The target was a HEAT repeat domain-containing protein from Pseudomonas, or possibly one domain of it. Its binding site was a largely helical surface, with a nonpolar patch of leucines, isoleucine and prolines bordered by charged side chains.

Target sequence: MTCKNATLPEILELSPRLEDADPGVRRLALIELADLELPEALPLLVAALRGDPDPGVRGEAARLLEAWEEDAVVDALCAALADPVPAVADSAAQSLGELKEPAVGRRLLPW

The starting design was a 72-residue minibinder that met this surface with two helices.

Starting sequence: SEAERRRPGFAKLDKAAFFLAVIKANRGNKDSEEYKLAVENFERLAKKVKEKGLLPEQQAEFDKLVAEYKAQ

Predicted structure:
């Protein structure tokens, strides 16, 4: 009940660390965001997967997103399969494998 | 690489859109912590963009987000 009211400020307070020059700081901030287990943080995790210049940060974002079935997460992981760094693409593929059966069945049948 | 040159701009655009969405959702309660933190984050990001610049097409997109922000 009350967990959502306290959580958006926590997400927003962590957000400046996603701009840190050190990729280690950015990676840790993503882990802290994911540990909140709040869907409101998903856009920031997706943003890191799509846009972080460091492949270690992108790979971490891909791994952290594995727990979520939201369409935006699935779309971001699918796009990351084309990441030029193989380790990132592999992390995305692994996370998609954890979500694959429900999304694939539903998407394939209606087309 | 070209993808590496473009990634910092994509990251800034995605983050700006997130903060703007929070601002829009909370414009009816501008005293809220959520609203104040989102404004602070958006303006910090805009300052960085002004100082460092973005690639021209990314700058155009960022300017659209700034216009939406100012309309709030």
């Amino acid at each position: 009940m009350t967990c959502k009211n306290a959580t958006l400020p926590e997400i927003l307070e962590l957000s400046p660390r996603l701009e840190d020059a050190d990729p280690g700081v950015r990676r840790l901030a993503l882990i802290e965001l994911a540990d909140l287990e709040l869907p409101e943080a998903l856009p920031l995790l997706v943003a890191a997967l799509r846009g972080d210049p460091d492949p270690g940060v992108r790979g971490e974002a891909a791994r952290l997103l594995e727990a979520w079935e939201e369409d935006a997460v699935v779309d971001a992981l699918c796009a990351a399969l084309a990441d030029p760094v193989p380790a990132v693409a592999d992390s995305a593929a692994q996370s998609l494998g954890e979500l694959k059966e429900p999304a694939v069945g539903r998407r394939l049948l209606p087309w | 690489s070209e993808a590496e040159r473009r990634r910092p701009g994509f990251a800034k655009l995605d983050k700006a859109a997130f903060f703007l969405a929070v601002i829009k959702a909370n414009r009816g309660n501008k005293d809220s912590e959520e609203y104040k933190l989102a404004v602070e984050n958006f303006e910090r990001l805009a300052k960085k963009v002004k100082e460092k610049g973005l690639l021209p097409e990314q700058q155009a997109e960022f300017d659209k987000l700034v216009a939406e922000y100012k309309a709030q």

All structures and outcomes here were computed, with binding judged at the predicted interface rather than measured. Each variant was compared with its parent, the best design up to that point.

## Variant 1: D14Q and F19N

The D14Q/F19N variant was predicted to bind worse than the parent. In binder helix 1, Asp14 had formed a salt bridge with the target's Arg50, and Phe19 had rested against its Leu12 and Ser15. The variant could not be placed reliably on the target. Losing either the charge or the nonpolar ring might have been responsible.

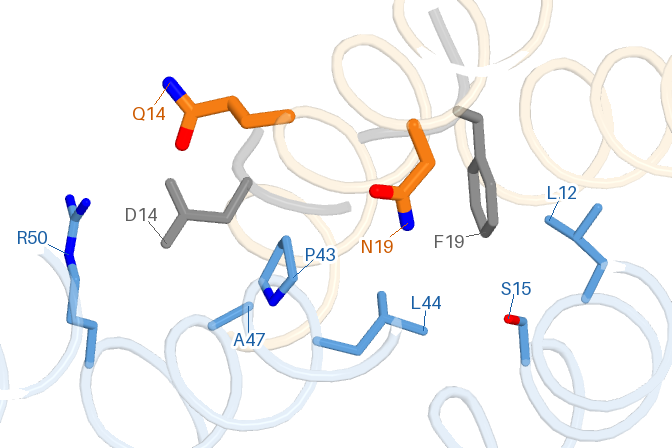
D14Q and F19N overlaid on the parent's pose, with old side chains gray, new ones orange, and target residues, including Leu12, Ser15 and Arg50, blue. These views use one predicted model apiece and draw its polar contacts as dashes; the discussion ignores those that don't recur across predictions.

## Variant 2: F18R and L37E

With F18R and L37E, the modelled hold on the target was looser, and no dependable pose emerged. Binder Phe18 had lain against the target's Ile11, Pro43 and Leu44, and Leu37, in helix 2, against its Pro9, Leu12 and Glu13. Both changes brought charge to mostly nonpolar surfaces, which probably made poor substitutes for water.

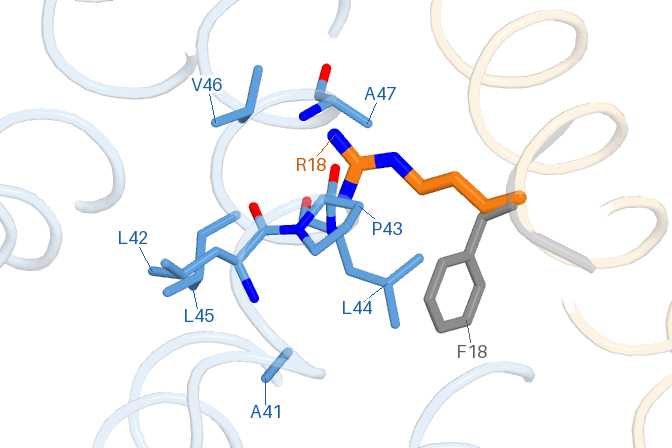
F18R overlaid on the parent's pose near target Pro43, Leu44 and Ala47.

## Variant 3: D14Y, K15M and F18I

Introducing D14Y, K15M and F18I gave a weaker predicted binder, with an uncertain pose. The changes removed the charges that paired with target Arg50 and Glu19, along with the binder's Phe18 ring. Their individual effects could not be separated.

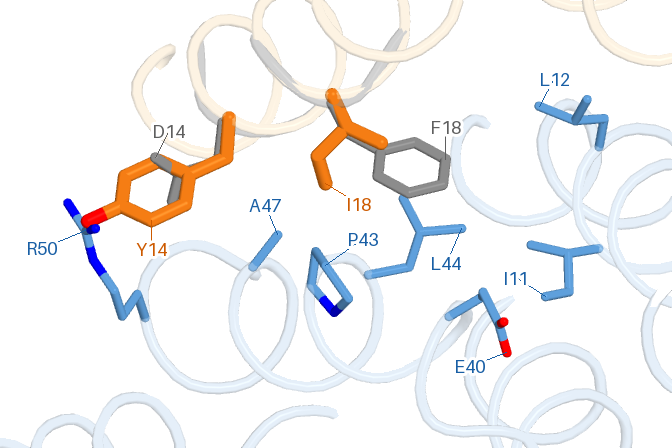
F18I and D14Y overlaid on the parent's pose near target Ile11, Pro43, Leu44 and Arg50.

## Variant 4: L37R

The computed binding of L37R was worse than the parent's. This change alone left the pose unresolved. Although arginine might have paired with target Glu13, the result suggested that leucine's nonpolar fit against target Pro9 and Leu12 mattered more.

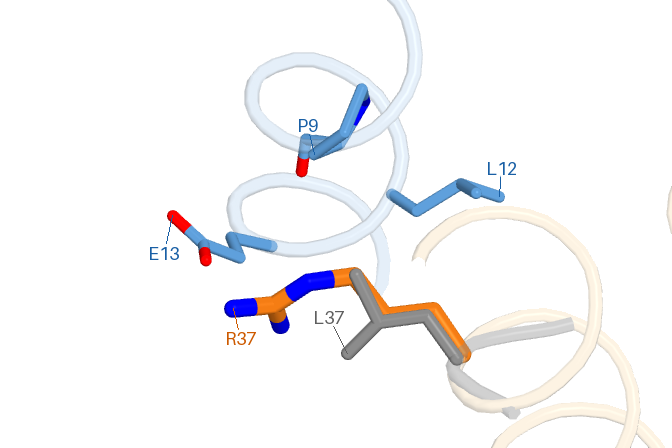
L37R overlaid on the parent's pose beside target Pro9, Leu12 and Glu13.

## Variant 5: K15R

The K15R variant's predicted hold was far firmer. Binder Lys15 had made a hydrogen bond to the backbone of target Leu18 and a salt bridge to Glu19. Arginine kept the hydrogen bond and lay against Leu18, but lacked the salt bridge in this model. Its broad, flat guanidinium group may have fitted that surface better. This variant became the parent.

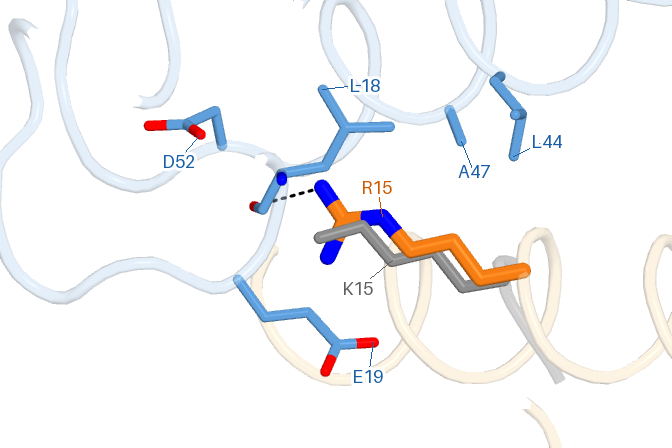
K15R with target Leu18, Glu19 and Leu44.

## Variant 6: E34K and L45I

E34K and L45I together produced a much weaker binder in the prediction, and no trustworthy pose. In binder helix 2, Glu34 had contacted target Leu8 and Pro9, whereas Leu45 only grazed Glu19. The reversed charge or isoleucine's lower helix preference could have contributed.

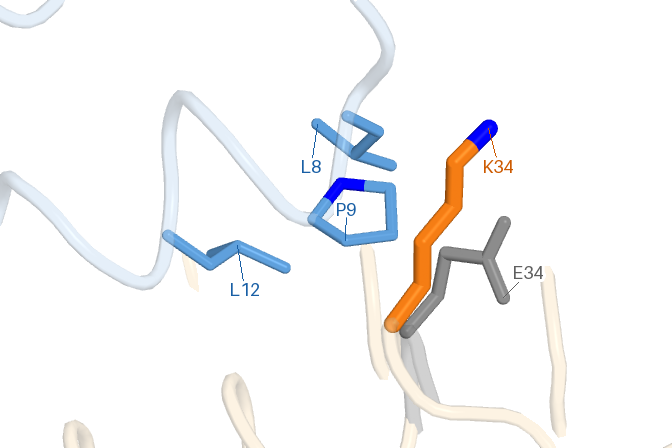
E34K overlaid on the parent's pose near target Leu8, Pro9 and Leu12.

## Variant 7: E34D

The E34D variant was expected to bind worse. Aspartate kept the charge and the contacts with target Leu8 and Pro9, but binder Lys48 lost its hydrogen bond to the backbone of target Glu19. The shorter side chain may have shifted how helix 2 sat.

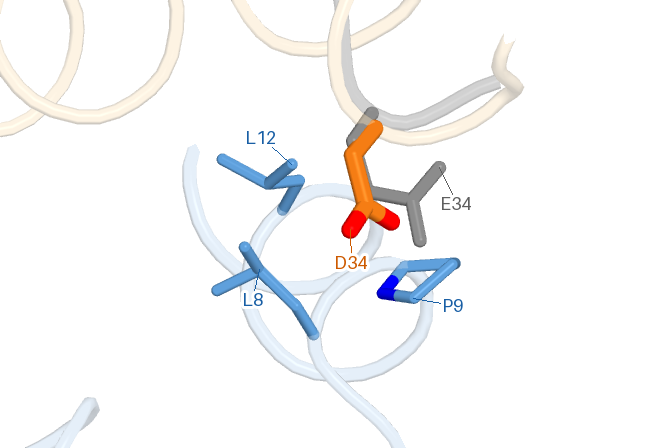
E34D beside target Leu8, Pro9 and Leu12.

## Variant 8: A21D and N41I

The modelled grip of A21D/N41I was far looser, and its placement was uncertain. Binder Ala21, in helix 1, had made no consistent target contact. Asn41, in helix 2, had donated a hydrogen bond to the backbone of target Leu12. Either the new charge or the branched side chain might have disturbed the fit.

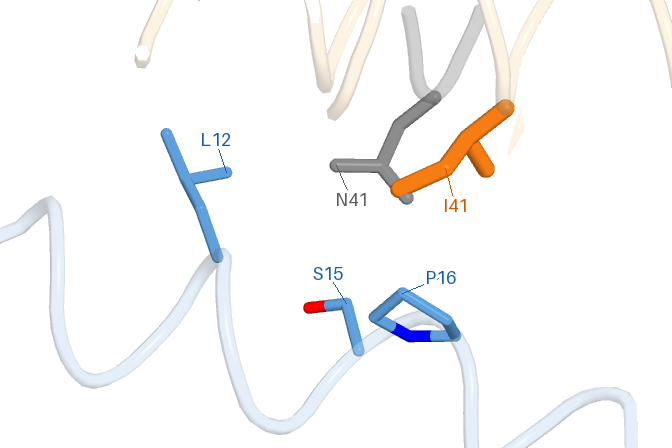
N41I near target Leu12, Ser15 and Pro16.

## Variant 9: F18W and F19M

Swapping in F18W and F19M greatly weakened predicted binding and left no reliable pose. Both replacements were hydrophobic, so hydrophobicity alone seemed insufficient. Tryptophan may have crowded target Ile11, Pro43 and Leu44, or methionine may have covered its Leu12 less well.

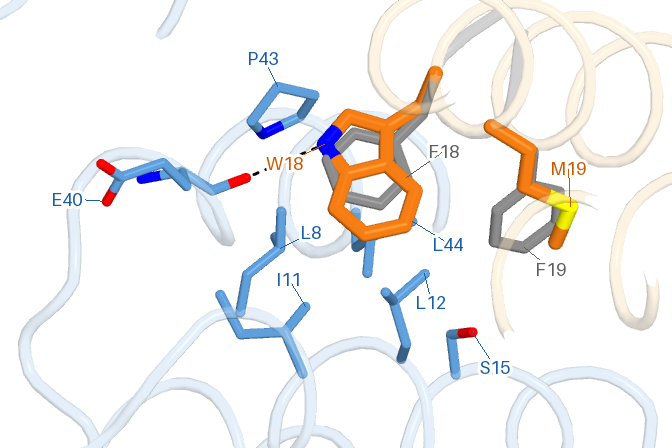
F18W and F19M with target Ile11, Leu12, Ser15, Pro43 and Leu44.

## Variant 10: F19L, E33R and R44N

The F19L/E33R/R44N variant was predicted to bind far worse, with no convincing pose. E33R removed a possible repulsion from target Glu13, but the other changes shortened side chains that had touched target Leu12, Ser15 and Pro16. No single change could be blamed.

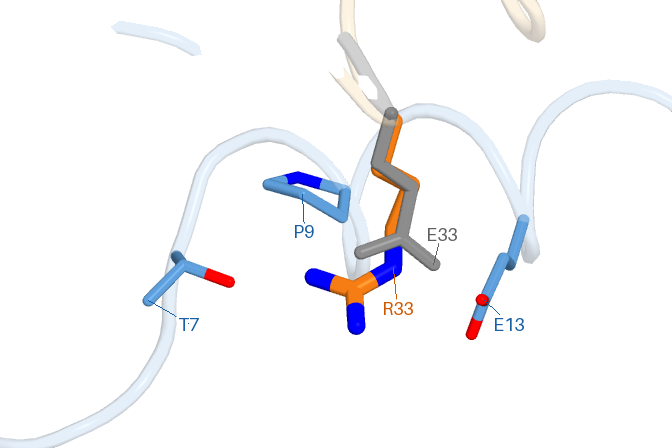
E33R overlaid on the parent's pose near target Pro9 and Glu13.

## Variant 11: F10T and N26Y

With F10T and N26Y, both in helix 1, the computed hold was much firmer. Binder Phe10 had only brushed target Arg50, whereas threonine settled against it. Asn26 had lacked a steady partner, whereas tyrosine reached target Leu8. Either new contact could have helped, and both changes were carried forward.

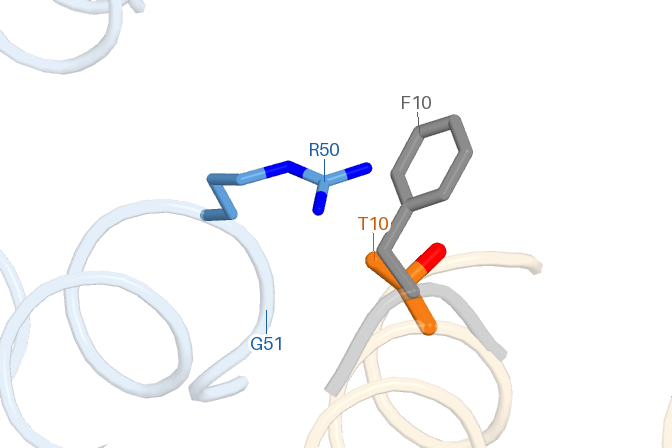
F10T beside target Arg50 and Gly51.

## Variant 12: N41V

N41V made the binder weaker in the prediction. Valine touched target Pro16 but gave up the hydrogen bond to the Leu12 backbone. Like isoleucine, it branches close to the main chain, a shape that may have suited this helical position poorly.

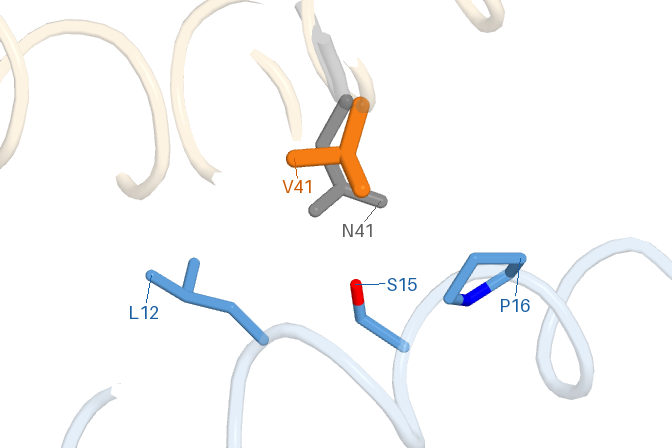
N41V near target Leu12, Ser15 and Pro16.

## Variant 13: R7Y, V22I and E34N

The predicted binding of R7Y/V22I/E34N was worse. In helix 1, Tyr7 stayed against target Gly51 and Arg58 and touched Asp52, but lost arginine's salt bridge to Asp83. Binder Ile22 added a contact with target Leu12, and Asn34 retained target Leu8 and Pro9. The lost bridge or the shortening at position 34 may have outweighed the added packing.

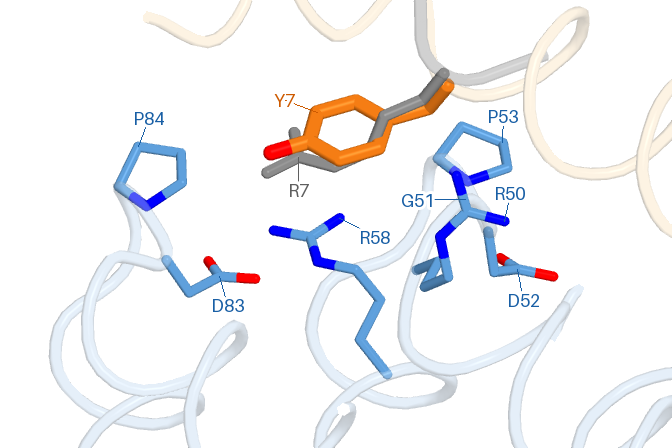
R7Y with target Gly51, Asp52, Arg58 and Asp83.

## Variant 14: F18L

The F18L variant's modelled hold was far looser. Leucine still touched target Pro43 and Leu44 but no longer reached Ile11. This isolated change suggested that the phenylalanine ring was needed to span the patch, consistent with the earlier variants at this position.

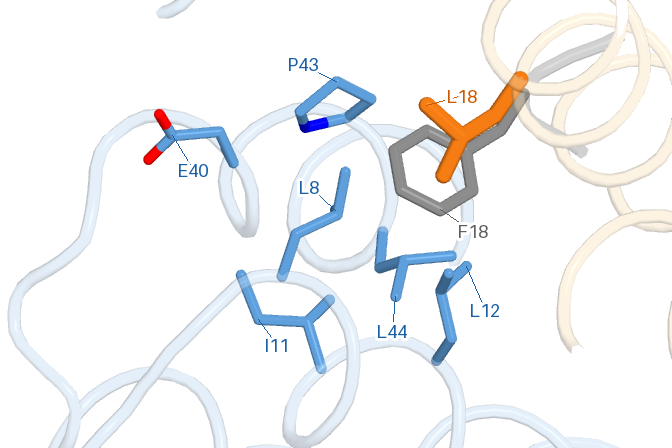
F18L with target Ile11, Pro43 and Leu44.

## Variant 15: N41G

With N41G, predicted binding was about the same, and the parent was kept. The hydrogen bond to target Leu12 disappeared, as did binder Lys48's packing against Glu19. However, binder Phe18 gained contact with target Leu12, and Arg44 formed a salt bridge with target Glu19. The hydrogen bond thus seemed dispensable when other contacts could compensate.

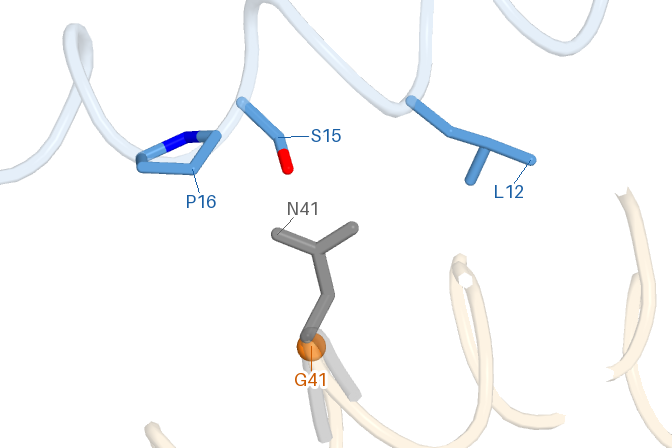
N41G near target Leu12, Ser15 and Pro16.

## Variant 16: T10I, Y26H and K48L

The T10I/Y26H/K48L variant was computed to bind better. Binder Ile10 touched target Gly51 as well as Arg50, while His26 only skimmed target Leu8. Leu48, in helix 2, still lay against target Glu19 but lost lysine's backbone hydrogen bond. Added nonpolar packing may have outweighed these losses, although no change was tested alone. All three were kept.

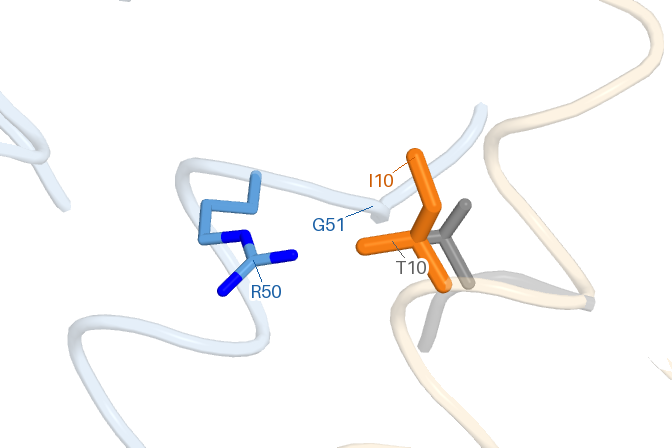
T10I beside target Arg50 and Gly51.

## The final design

Variant 16 was the best design overall. It differed from the start by F10I, K15R, N26H and K48L, had a confidently modelled interface, and was predicted to bind far better.

Final sequence: SEAERRRPGIAKLDRAAFFLAVIKAHRGNKDSEEYKLAVENFERLAKLVKEKGLLPEQQAEFDKLVAEYKAQ

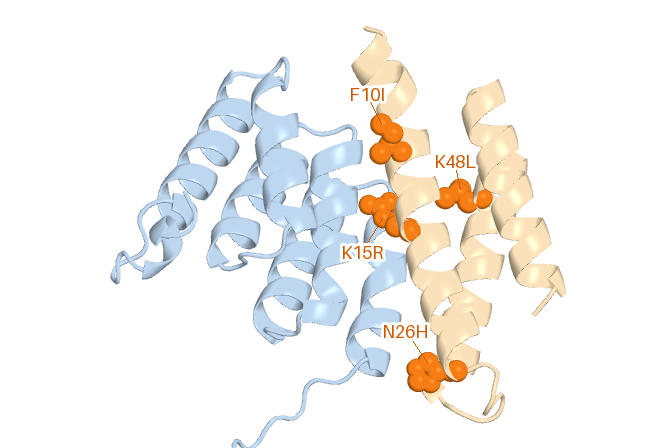
The final complex, with the target pale blue, the binder pale orange, and side chains that differ from the start as orange spheres.

The predictions favored a closely fitted nonpolar center: binder Phe18 across target Ile11, Pro43 and Leu44, and binder Leu37 against target Pro9 and Leu12. Phe19 was also retained, although it was never changed alone.

Around this center, they favored arginine at binder position 15, which bonded to the target's Leu18 backbone and, in the final model, paired with its Glu19. Glutamate was preferred to aspartate at position 34. Evidence from combined changes, and therefore less certain, supported keeping binder Arg7 and Asp14 opposite target Asp83 and Arg50, and placing aliphatic side chains at positions 10 and 48. Position 41 accepted asparagine or glycine.

The predictions argued against charge at binder position 37, a smaller side chain at 18, a shorter one at 34, and branching near the backbone at 41.